A glutamate on a strand of the target, the STAS domain-containing protein from Dokdonia, stands out at this site: three side chains of the starting nanobody converge on it. Structures and outcomes alike are computed rather than measured, with each effect drawn from a comparison of predicted interfaces.

Target: MALQILECNGTFYITGKINSRTSNSFLTHFTHVLRKHEDEALTINIDKVSEIDRTGVETFKKLHTTATENQKEFSITGYGCKDIYYEFSYHKAA

Starting nanobody: DVQLQESGGGLVQAGGSLRLSCAASGSLRDFGVLGWWRQAPGKEREFVARIFKTGHTTLADSVKGRFTISIDSAENTLALQMNRLKPEDTAVYYCFANHLFRYWGQGTQVTVSS

Predicted complex (target, then binder):
């Protein structure tokens, strides 16, 4: 499934899957946006994302680090985003 | 779960000063960005100031030179020093903190009388 990105009112809306197959494209795109974007904040909405796995969560973490290094705020919004983050952040073994 | 609580609001005459504080249930060092937004009656919420974990700060044009944002690591609080207050600064001031997600306080009222 292709990854689609739509910008509306300063928020980027993602449709599709964020996993090992799409994470490189996702990371490349938003790293570029962070470097070119004049606003000091970037918000990504995941309401229409059908799958996020561990690779996807690690990509969000990389983007947050990159944003902080470039003095920009990076935020994720949308249904279930905190639950997904906690699920993959607290499972180190097994 | 992060809880934020603002304090320091109140009534002040134009030209006066106030210092707002924001306390968190967890360490403020865990957040990449902290800051303040405000909302006046009948208006949209607007950005006031932010401070990054790196120490870099950004202020809205309307408050530059009058407001200063800082972190008190010893008290684990975020502060907003507001000087030379104007009636147009009257609003509810909201603290926010960000680590992948934005967390908001409940707000504190600032009223500047002419």
């Amino acid at each position: 499934m292709a990854l689609q990105i739509l910008e509306c009112n300063g928020t980027f809306y993602i449709t599709g899957k964020i996993n090992s197959r799409t994470s490189n494209s996702f990371l490349t795109h938003f790293t570029h946006v962070l470097r070119k974007h004049e606003d000091e904040a970037l918000t990504i909405n995941i309401d229409k994302v059908s799958e996020i796995d561990r690779t996807g969560v690690e990509t969000f973490k990389k983007l947050h680090t990159t944003a902080t290094e470039n003095q920009k705020e990076f935020s994720i919004t949308g249904y279930g985003c905190k639950d997904i983050y906690y699920e993959f952040s607290y499972h180190k073994a097994a | 779960d992060v809880q934020l609580q603002e304090s320091g609001g109140g009534l002040v005459q134009a030209g006066g000063s106030l210092r707002l504080s924001c306390a968190a249930s967890g360490s403020l060092r865990d957040f990449g960005v902290l800051g303040w937004w405000r909302q006046a009656p009948g208006k949209e919420r607007e950005f006031v100031a932010r401070i990054f974990k790196t120490g870099h700060t950004t202020l809205a044009d309307s408050v530059k030179g009058r407001f200063t944002i800082s972190i008190d690591s010893a008290e684990n609080t975020l502060a907003l020093q507001m000087n030379r207050l104007k009636p147009e600064d009257t609003a509810v001031y909201y603290c926010f903190a960000n680590h992948l997600f934005r967390y908001w306080g409940q707000g504190t009222q600032v009223t500047v009388s002419s």

Numbering runs sequentially along each chain and follows no antibody scheme. The glutamate is target Glu73, met by binder Val33, Asn98 and Arg102. The binder's CDR3 loop also reaches target Ile76 and nearby helices, while CDR2 covers target Glu40, Gln71 and Lys72. Each mutant is made from the current lead, initially the starting nanobody.

## Mutant 1

F52H/F96L/Y103F is predicted to be damaging. In the lead, binder Phe52 rests against target Gln71 and Lys72, Phe96 grazes target Glu73, and Tyr103 lies against target Lys82. The mutant has no reliable pose, so its contacts are unknown, and the loss cannot be assigned to one change.

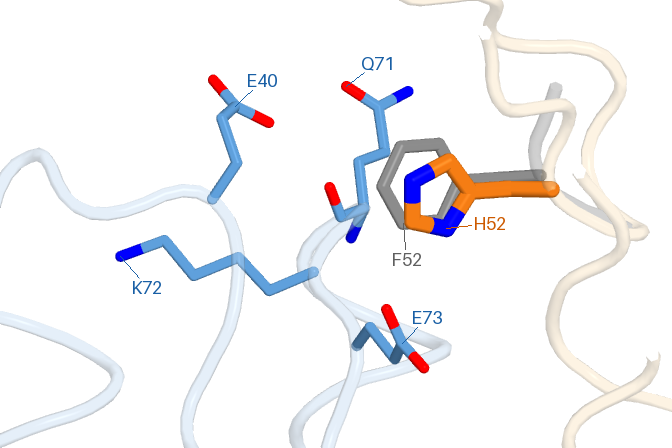
F52H beside target Gln71 and Lys72, with the old side chain gray, the new one orange and target residues blue. Only one of the repeated predictions is pictured each time, with dashes for its possible hydrogen bonds; the discussion ignores those that don't recur across predictions.

## Mutant 2

F52T is expected to reduce affinity sharply. It replaces the CDR2 ring that covers the target's Gln71 and Lys72 with a short, branched, polar side chain, and no dependable complex emerges. Threonine is probably too small to span the methylene groups of these two loop residues.

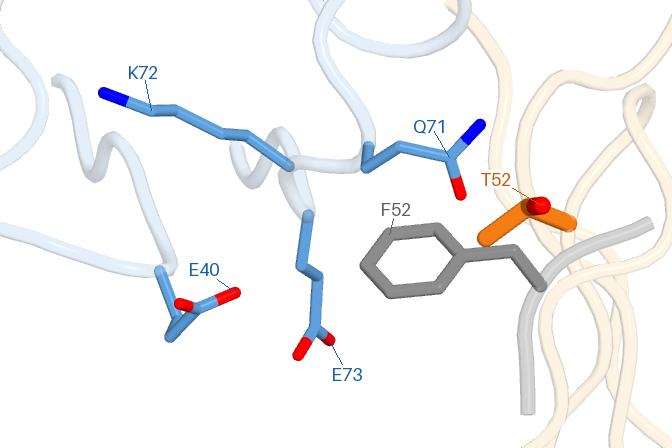
F52T with target Glu40, Gln71, Lys72 and Glu73.

## Mutant 3

R102W comes out far behind in the prediction. Arg102 in CDR3 lies along target Glu73 and forms a salt bridge with it, whereas the tryptophan mutant cannot be placed with confidence. Lost charge pairing is a likely cause, perhaps compounded by the rigid indole's bulk.

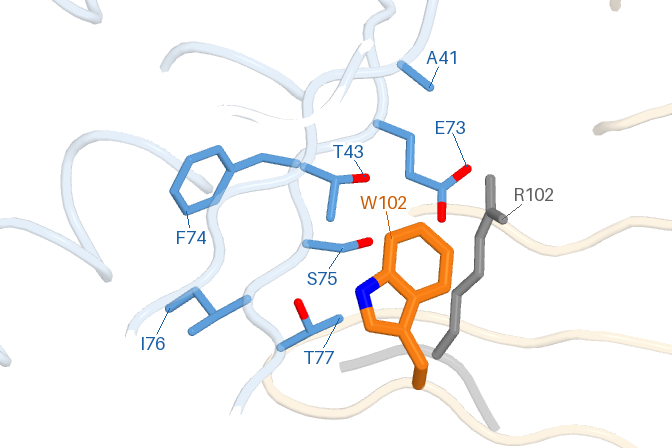
R102W laid onto the lead's pose, near target Glu73 and Ser75.

## Mutant 4

F52Y is predicted to be damaging. The binder keeps the ring that met target Gln71 and Lys72 and adds only a hydroxyl, yet its pose becomes uncertain. The penalty is smaller than with threonine, suggesting that a ring helps here but a polar tip fits poorly.

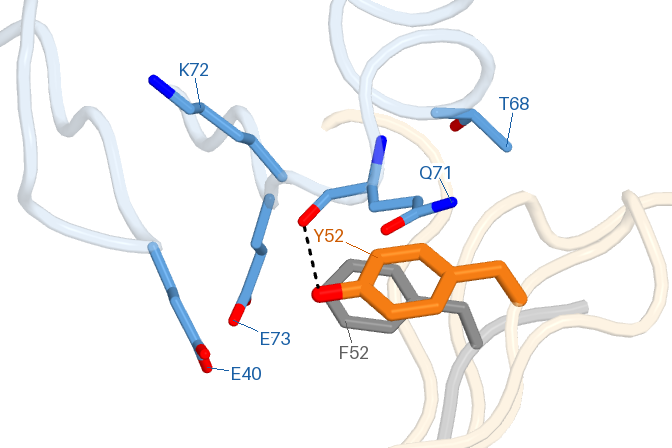
F52Y with target Thr68, Gln71 and Lys72.

## Mutant 5

Lower affinity is expected for G32D. Gly32 in CDR1 only brushes the target helix at His64 and Thr68, and the aspartate mutant yields no trustworthy pose. There may be little room for a charged group, or the loop may depend on glycine's backbone freedom.

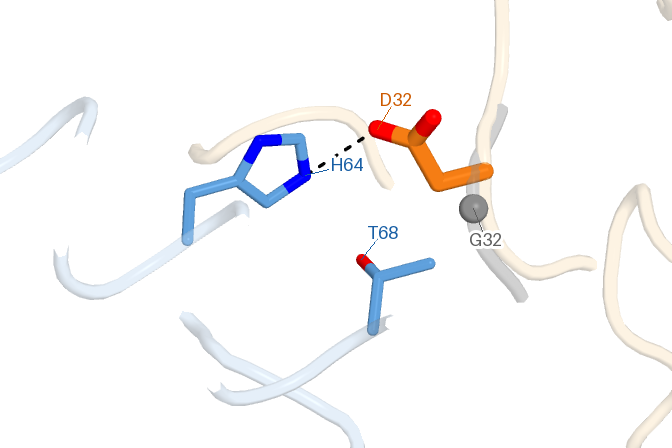
G32D beside target His64 and Thr68.

## Mutant 6

V33Y/R50Y/R102I is predicted to be severely damaging. In the lead, binder Val33 touches target Glu73, while Arg50 and Arg102 pair with target Glu40 and Glu73, respectively. No convincing complex is found for the mutant. Removing both salt bridges is a plausible explanation, although the larger residue at position 33 may contribute.

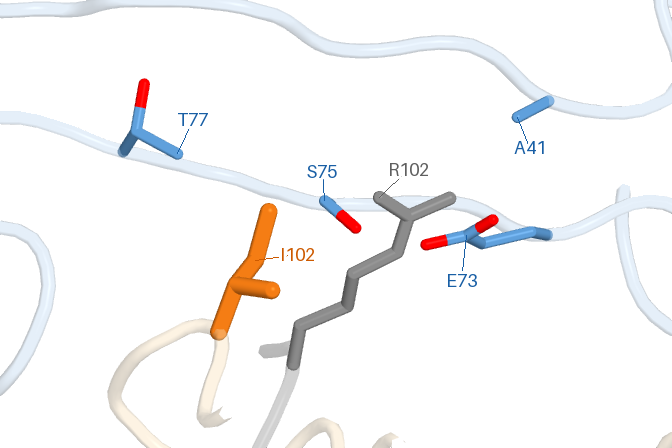
R102I with target Glu73, Ser75 and Thr77.

## Mutant 7

The prediction puts R50H/N98H far behind. Binder Arg50 had paired with target Glu40, and Asn98 had rested on target Glu73; where the histidines would sit is unresolved. Shorter than arginine and mostly neutral, histidine is a poor salt-bridge substitute, but the two changes are not separated here. The starting nanobody remains the current lead.

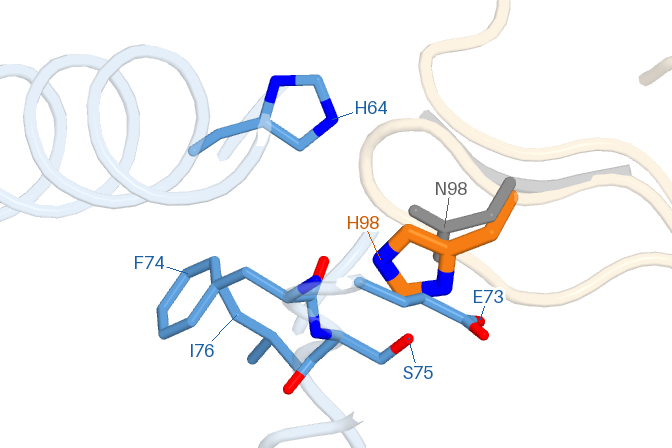
N98H laid onto the lead's pose, near target Glu73, Phe74 and Ser75.

## Mutant 8

L100Y is expected to enhance affinity. In CDR3, Leu100 sat among target Phe60, His64, Phe74, Ile76 and Tyr85, between strand and helices. Tyrosine keeps the contacts with target His64, Phe74 and Ile76, including a backbone-to-backbone hydrogen bond to Ile76, and exchanges Phe60 and Tyr85 for Lys61 and Phe88. A larger ring with a polar end plausibly suits this mix of aromatic and polar neighbors.

The pose also shifts. Binder Val2 and Asp30 reach target Tyr90, the aspartate with a hydrogen bond, while binder Phe101 leaves target Cys81 and Lys82, and Tyr103 also leaves that lysine. Some of the gain may come from this rearrangement. The mutant becomes the current lead.

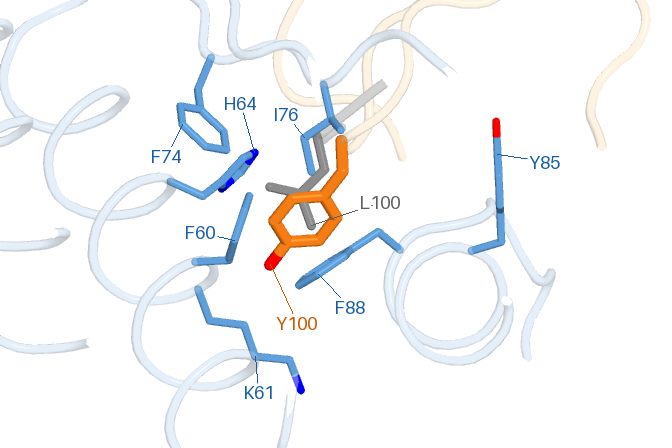
L100Y among target Lys61, His64, Phe74, Ile76 and Phe88.

## Mutant 9

F31K/H56F/N98L is predicted to be advantageous. Binder Lys31 touches target Tyr90, as phenylalanine did, and adds a hydrogen bond. In CDR2, Phe56 takes over histidine's contact with target Gln71. Binder Leu98 gives up asparagine's hydrogen bonds to target Glu73, Ser75 and the Phe74 backbone, and simply lies against Glu73 and Ser75.

Elsewhere, binder Arg50 gains packing against target Glu73 as Phe96 loses it, and binder Asp30 lets go of target Tyr90. Nonpolar cover can apparently serve on this polar surface, though no single change can be credited. All three pass into the current lead.

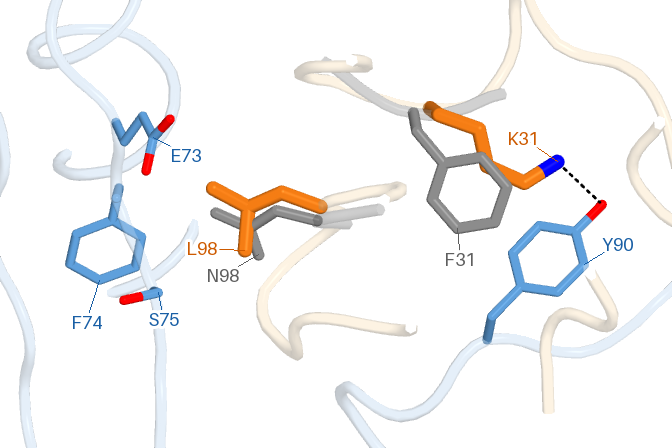
N98L and F31K with target Glu73, Phe74, Ser75 and Tyr90.

## Mutant 10

A large drop in affinity is expected from R50E. Binder Arg50 now bridges both Glu40 and Glu73 of the target, and reversing its charge leaves no credible pose. A carboxylate facing two others would be repelled, which makes electrostatics the natural explanation.

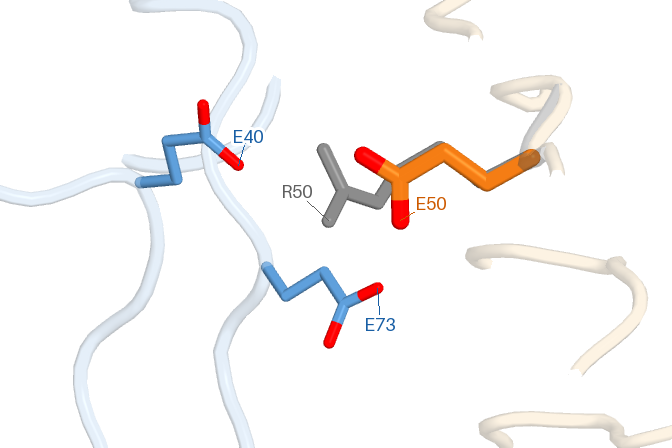
R50E laid onto the lead's pose, beside target Glu40 and Glu73.

## Mutant 11

G26F/F52D/F101I falls far behind in the prediction. In the lead, binder Gly26 skims target Tyr90, Phe52 covers target Gln71 and Lys72, and Phe101 meets target Ile76, Tyr85, Phe88 and Ser89. The mutant's placement is uncertain. Given the single changes already tried at position 52, aspartate there is a reasonable suspect, especially so near the target's glutamates.

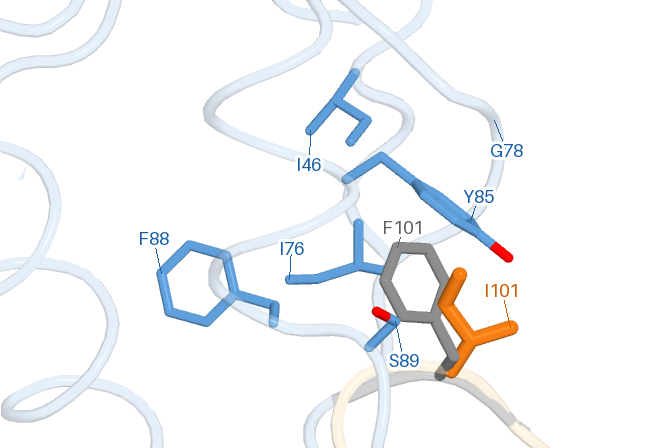
F101I laid onto the lead's pose, near target Ile76, Tyr85, Phe88 and Ser89.

## Mutant 12

F56I/Y100H is predicted to be highly damaging. The binder loses its ring against target Gln71 and offers a smaller, more polar one to the hollow around target Phe74 and Phe88. Poorer filling of either spot could be responsible, but there is no reliable pose to check.

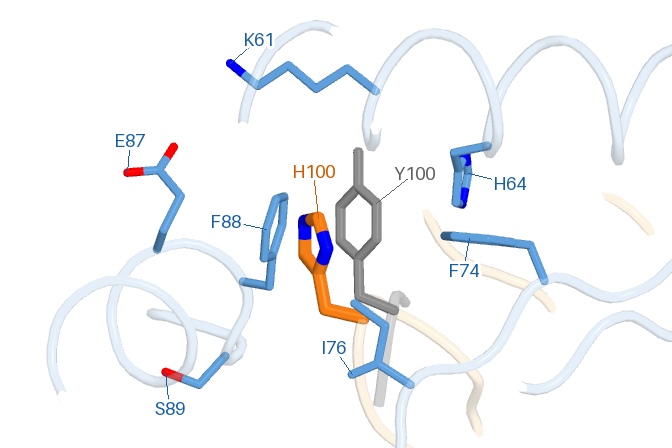
Y100H laid onto the lead's pose, among target Lys61, His64, Phe74 and Phe88.

## Mutant 13

F52N/F101L is expected to reduce affinity greatly. Two binder rings disappear, one from target Gln71 and Lys72 and the other from the patch around target Ile76 and Tyr85, and the new contacts cannot be established. The result echoes the failure of small, polar threonine at position 52, although leucine's share is unknown.

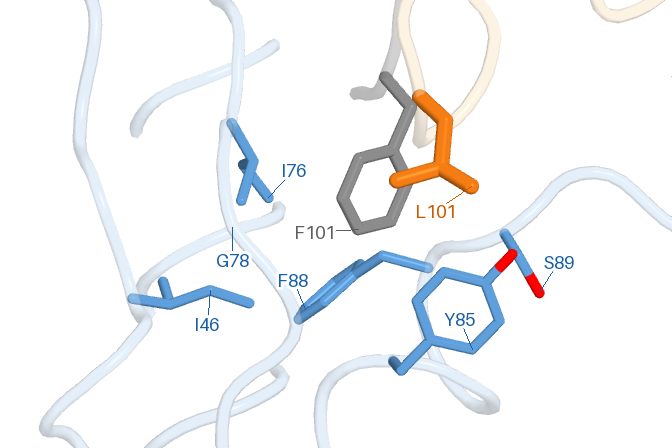
F101L laid onto the lead's pose, near target Ile76, Tyr85 and Phe88.

## Mutant 14

G32H/F56S comes out behind in the prediction. Binder His32 presses against target His64 and hydrogen-bonds to it, where glycine hardly reached, and Ser56 still touches target Gln71. Binder Phe96 and His99 also gain contacts, with target Glu73 and Tyr90 respectively. These additions do not explain the decline; losing the broad ring at 56 or flexibility at 32 may outweigh them.

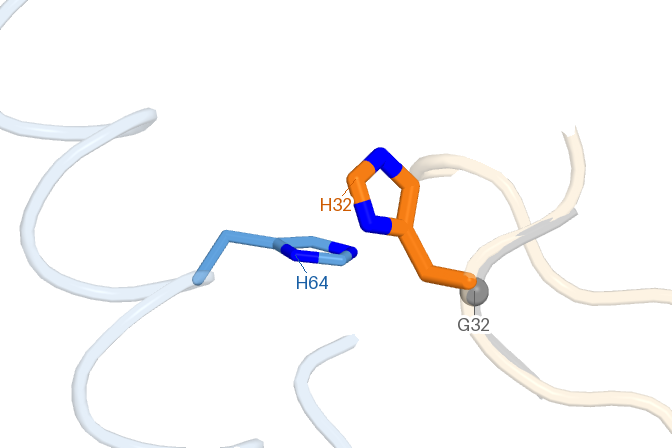
G32H beside target His64.

## Mutant 15

F96L is predicted to be damaging. Binder Phe96 makes only glancing contact with target Glu73, and leucine makes no lasting contact at all. So small a difference hardly accounts for the result. The ring may instead support the base of CDR3.

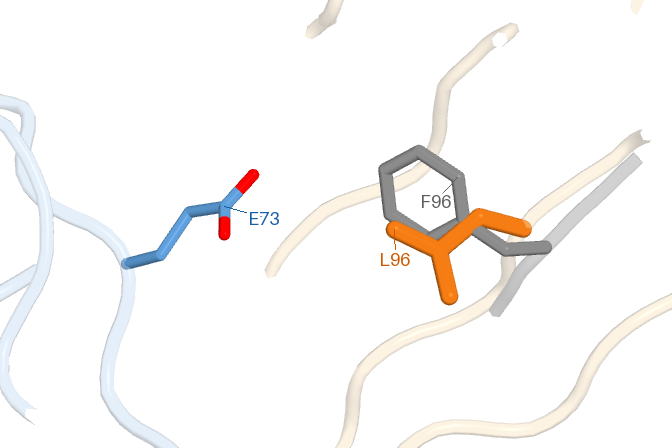
F96L near target Glu73.

## Mutant 16

Much weaker binding is expected for G32S/F52Y/R102N. The binder gains a side chain near target His64, adds a hydroxyl by target Gln71 and Lys72, and gives up Arg102's salt bridge to target Glu73. No clear pose results. F52Y alone cost less in an earlier lead, so the other changes probably add to the harm. Mutant 9 remains the current lead.

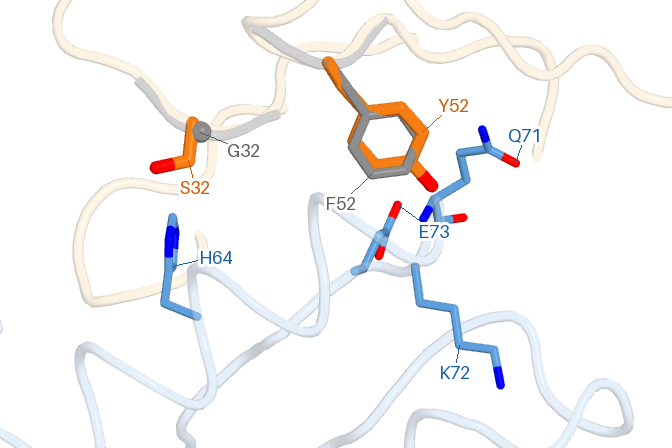
F52Y and G32S laid onto the lead's pose, with target His64, Gln71 and Lys72.

## Mutant 17

L28F/F101I comes out ahead in the prediction. In CDR1, Leu28 had no stable contact, whereas phenylalanine reaches target Tyr90. Binder Ile101 keeps target Ile76 and Tyr85 but gives up Phe88 and Ser89, and binder His99 now meets target His64.

The new aromatic contact may drive the gain, or the smaller residue may let CDR3 settle better; neither change is tested alone. Isoleucine's presence here also suggests that mutant 11 suffered mainly from its other changes. Both changes join the current lead.

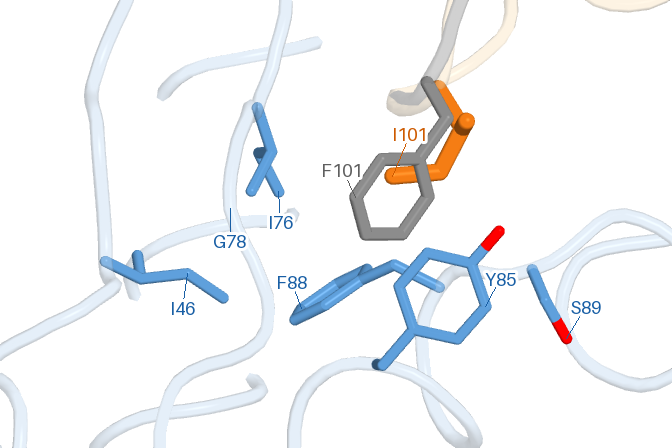
F101I with target Ile76, Tyr85, Phe88 and Ser89.

## Mutant 18

F28L/R50K/Y100E is predicted to be strongly damaging. It withdraws the binder's new ring from target Tyr90, offers lysine in place of arginine to target Glu40 and Glu73, and puts a carboxylate where tyrosine met target Phe74, Ile76 and Phe88. The mutant cannot be positioned reliably. Burying a charge is probably costly, and lysine may span two glutamates less well, but the effects cannot be separated.

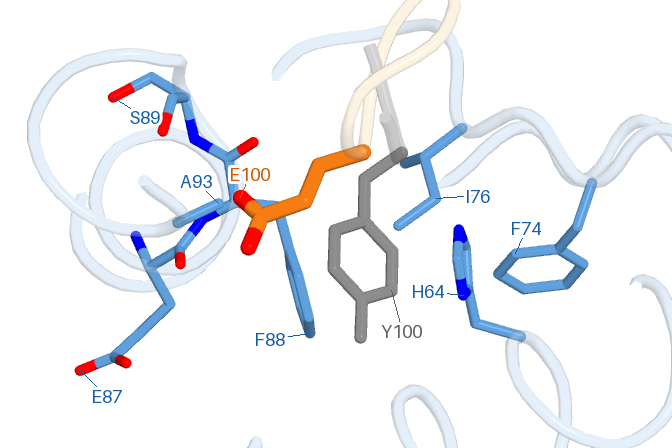
Y100E laid onto the lead's pose, among target His64, Phe74, Ile76 and Phe88.

## Mutant 19

F56H/L98S/Y100F is expected to reduce affinity steeply. Binder His56 and Ser98 gain hydrogen bonds to target Gln71 and Glu73, respectively, and Phe100 retains all of tyrosine's partners. However, binder position 98 no longer touches target Ser75, Arg50 loses its packing against target Glu73, and Ile101 leaves target Ile76. The new hydrogen bonds seem not to repay the looser fit, though the missing tyrosine hydroxyl may also matter. The current lead is unchanged.

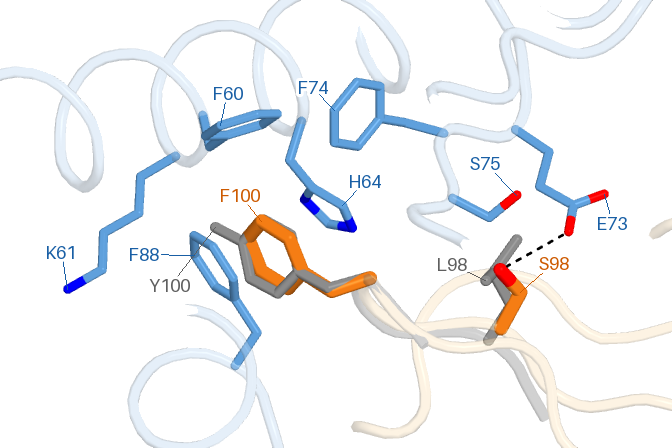
Y100F and L98S with target His64, Glu73, Phe74, Ser75 and Phe88.

## What the predictions favor

The best design is mutant 17, which carries L28F/F31K/H56F/N98L/L100Y/F101I. It comes out far ahead of the starting nanobody in the prediction, with a confidently modelled interface.

Final nanobody: DVQLQESGGGLVQAGGSLRLSCAASGSFRDKGVLGWWRQAPGKEREFVARIFKTGFTTLADSVKGRFTISIDSAENTLALQMNRLKPEDTAVYYCFALHYIRYWGQGTQVTVSS

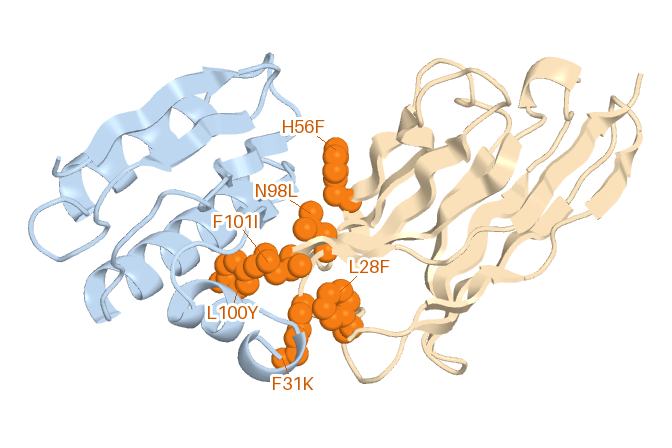
The whole final complex, with the target pale blue, the binder pale orange and the side chains that differ from the start as orange spheres.

The predictions favor arginines at binder positions 50 and 102, the first pairing with target Glu40 and Glu73 and the second with Glu73. In CDR3 they favor tyrosine at 100, set between strand and helices with its backbone bonded to target Ile76. Nonpolar binder residues flank it: Leu98 over target Glu73 and Ser75, and Ile101 against target Ile76 and Tyr85. Rings cover the edges, with binder Phe52 on the target's Gln71 and Lys72, Phe56 on that same glutamine, and Phe28 and Tyr103 on target Tyr90. Support for the choices at 28, 56, 98 and 101 comes only from combined changes.

The predictions argue against removing or reversing either arginine's charge, replacing binder Phe52 even with tyrosine, and placing small polar or acidic residues at 100. They also favor keeping binder Gly32 and Phe96, although both scarcely reach the target. On this surface, extra hydrogen bonds appear to be a poor trade when they come at the expense of close packing.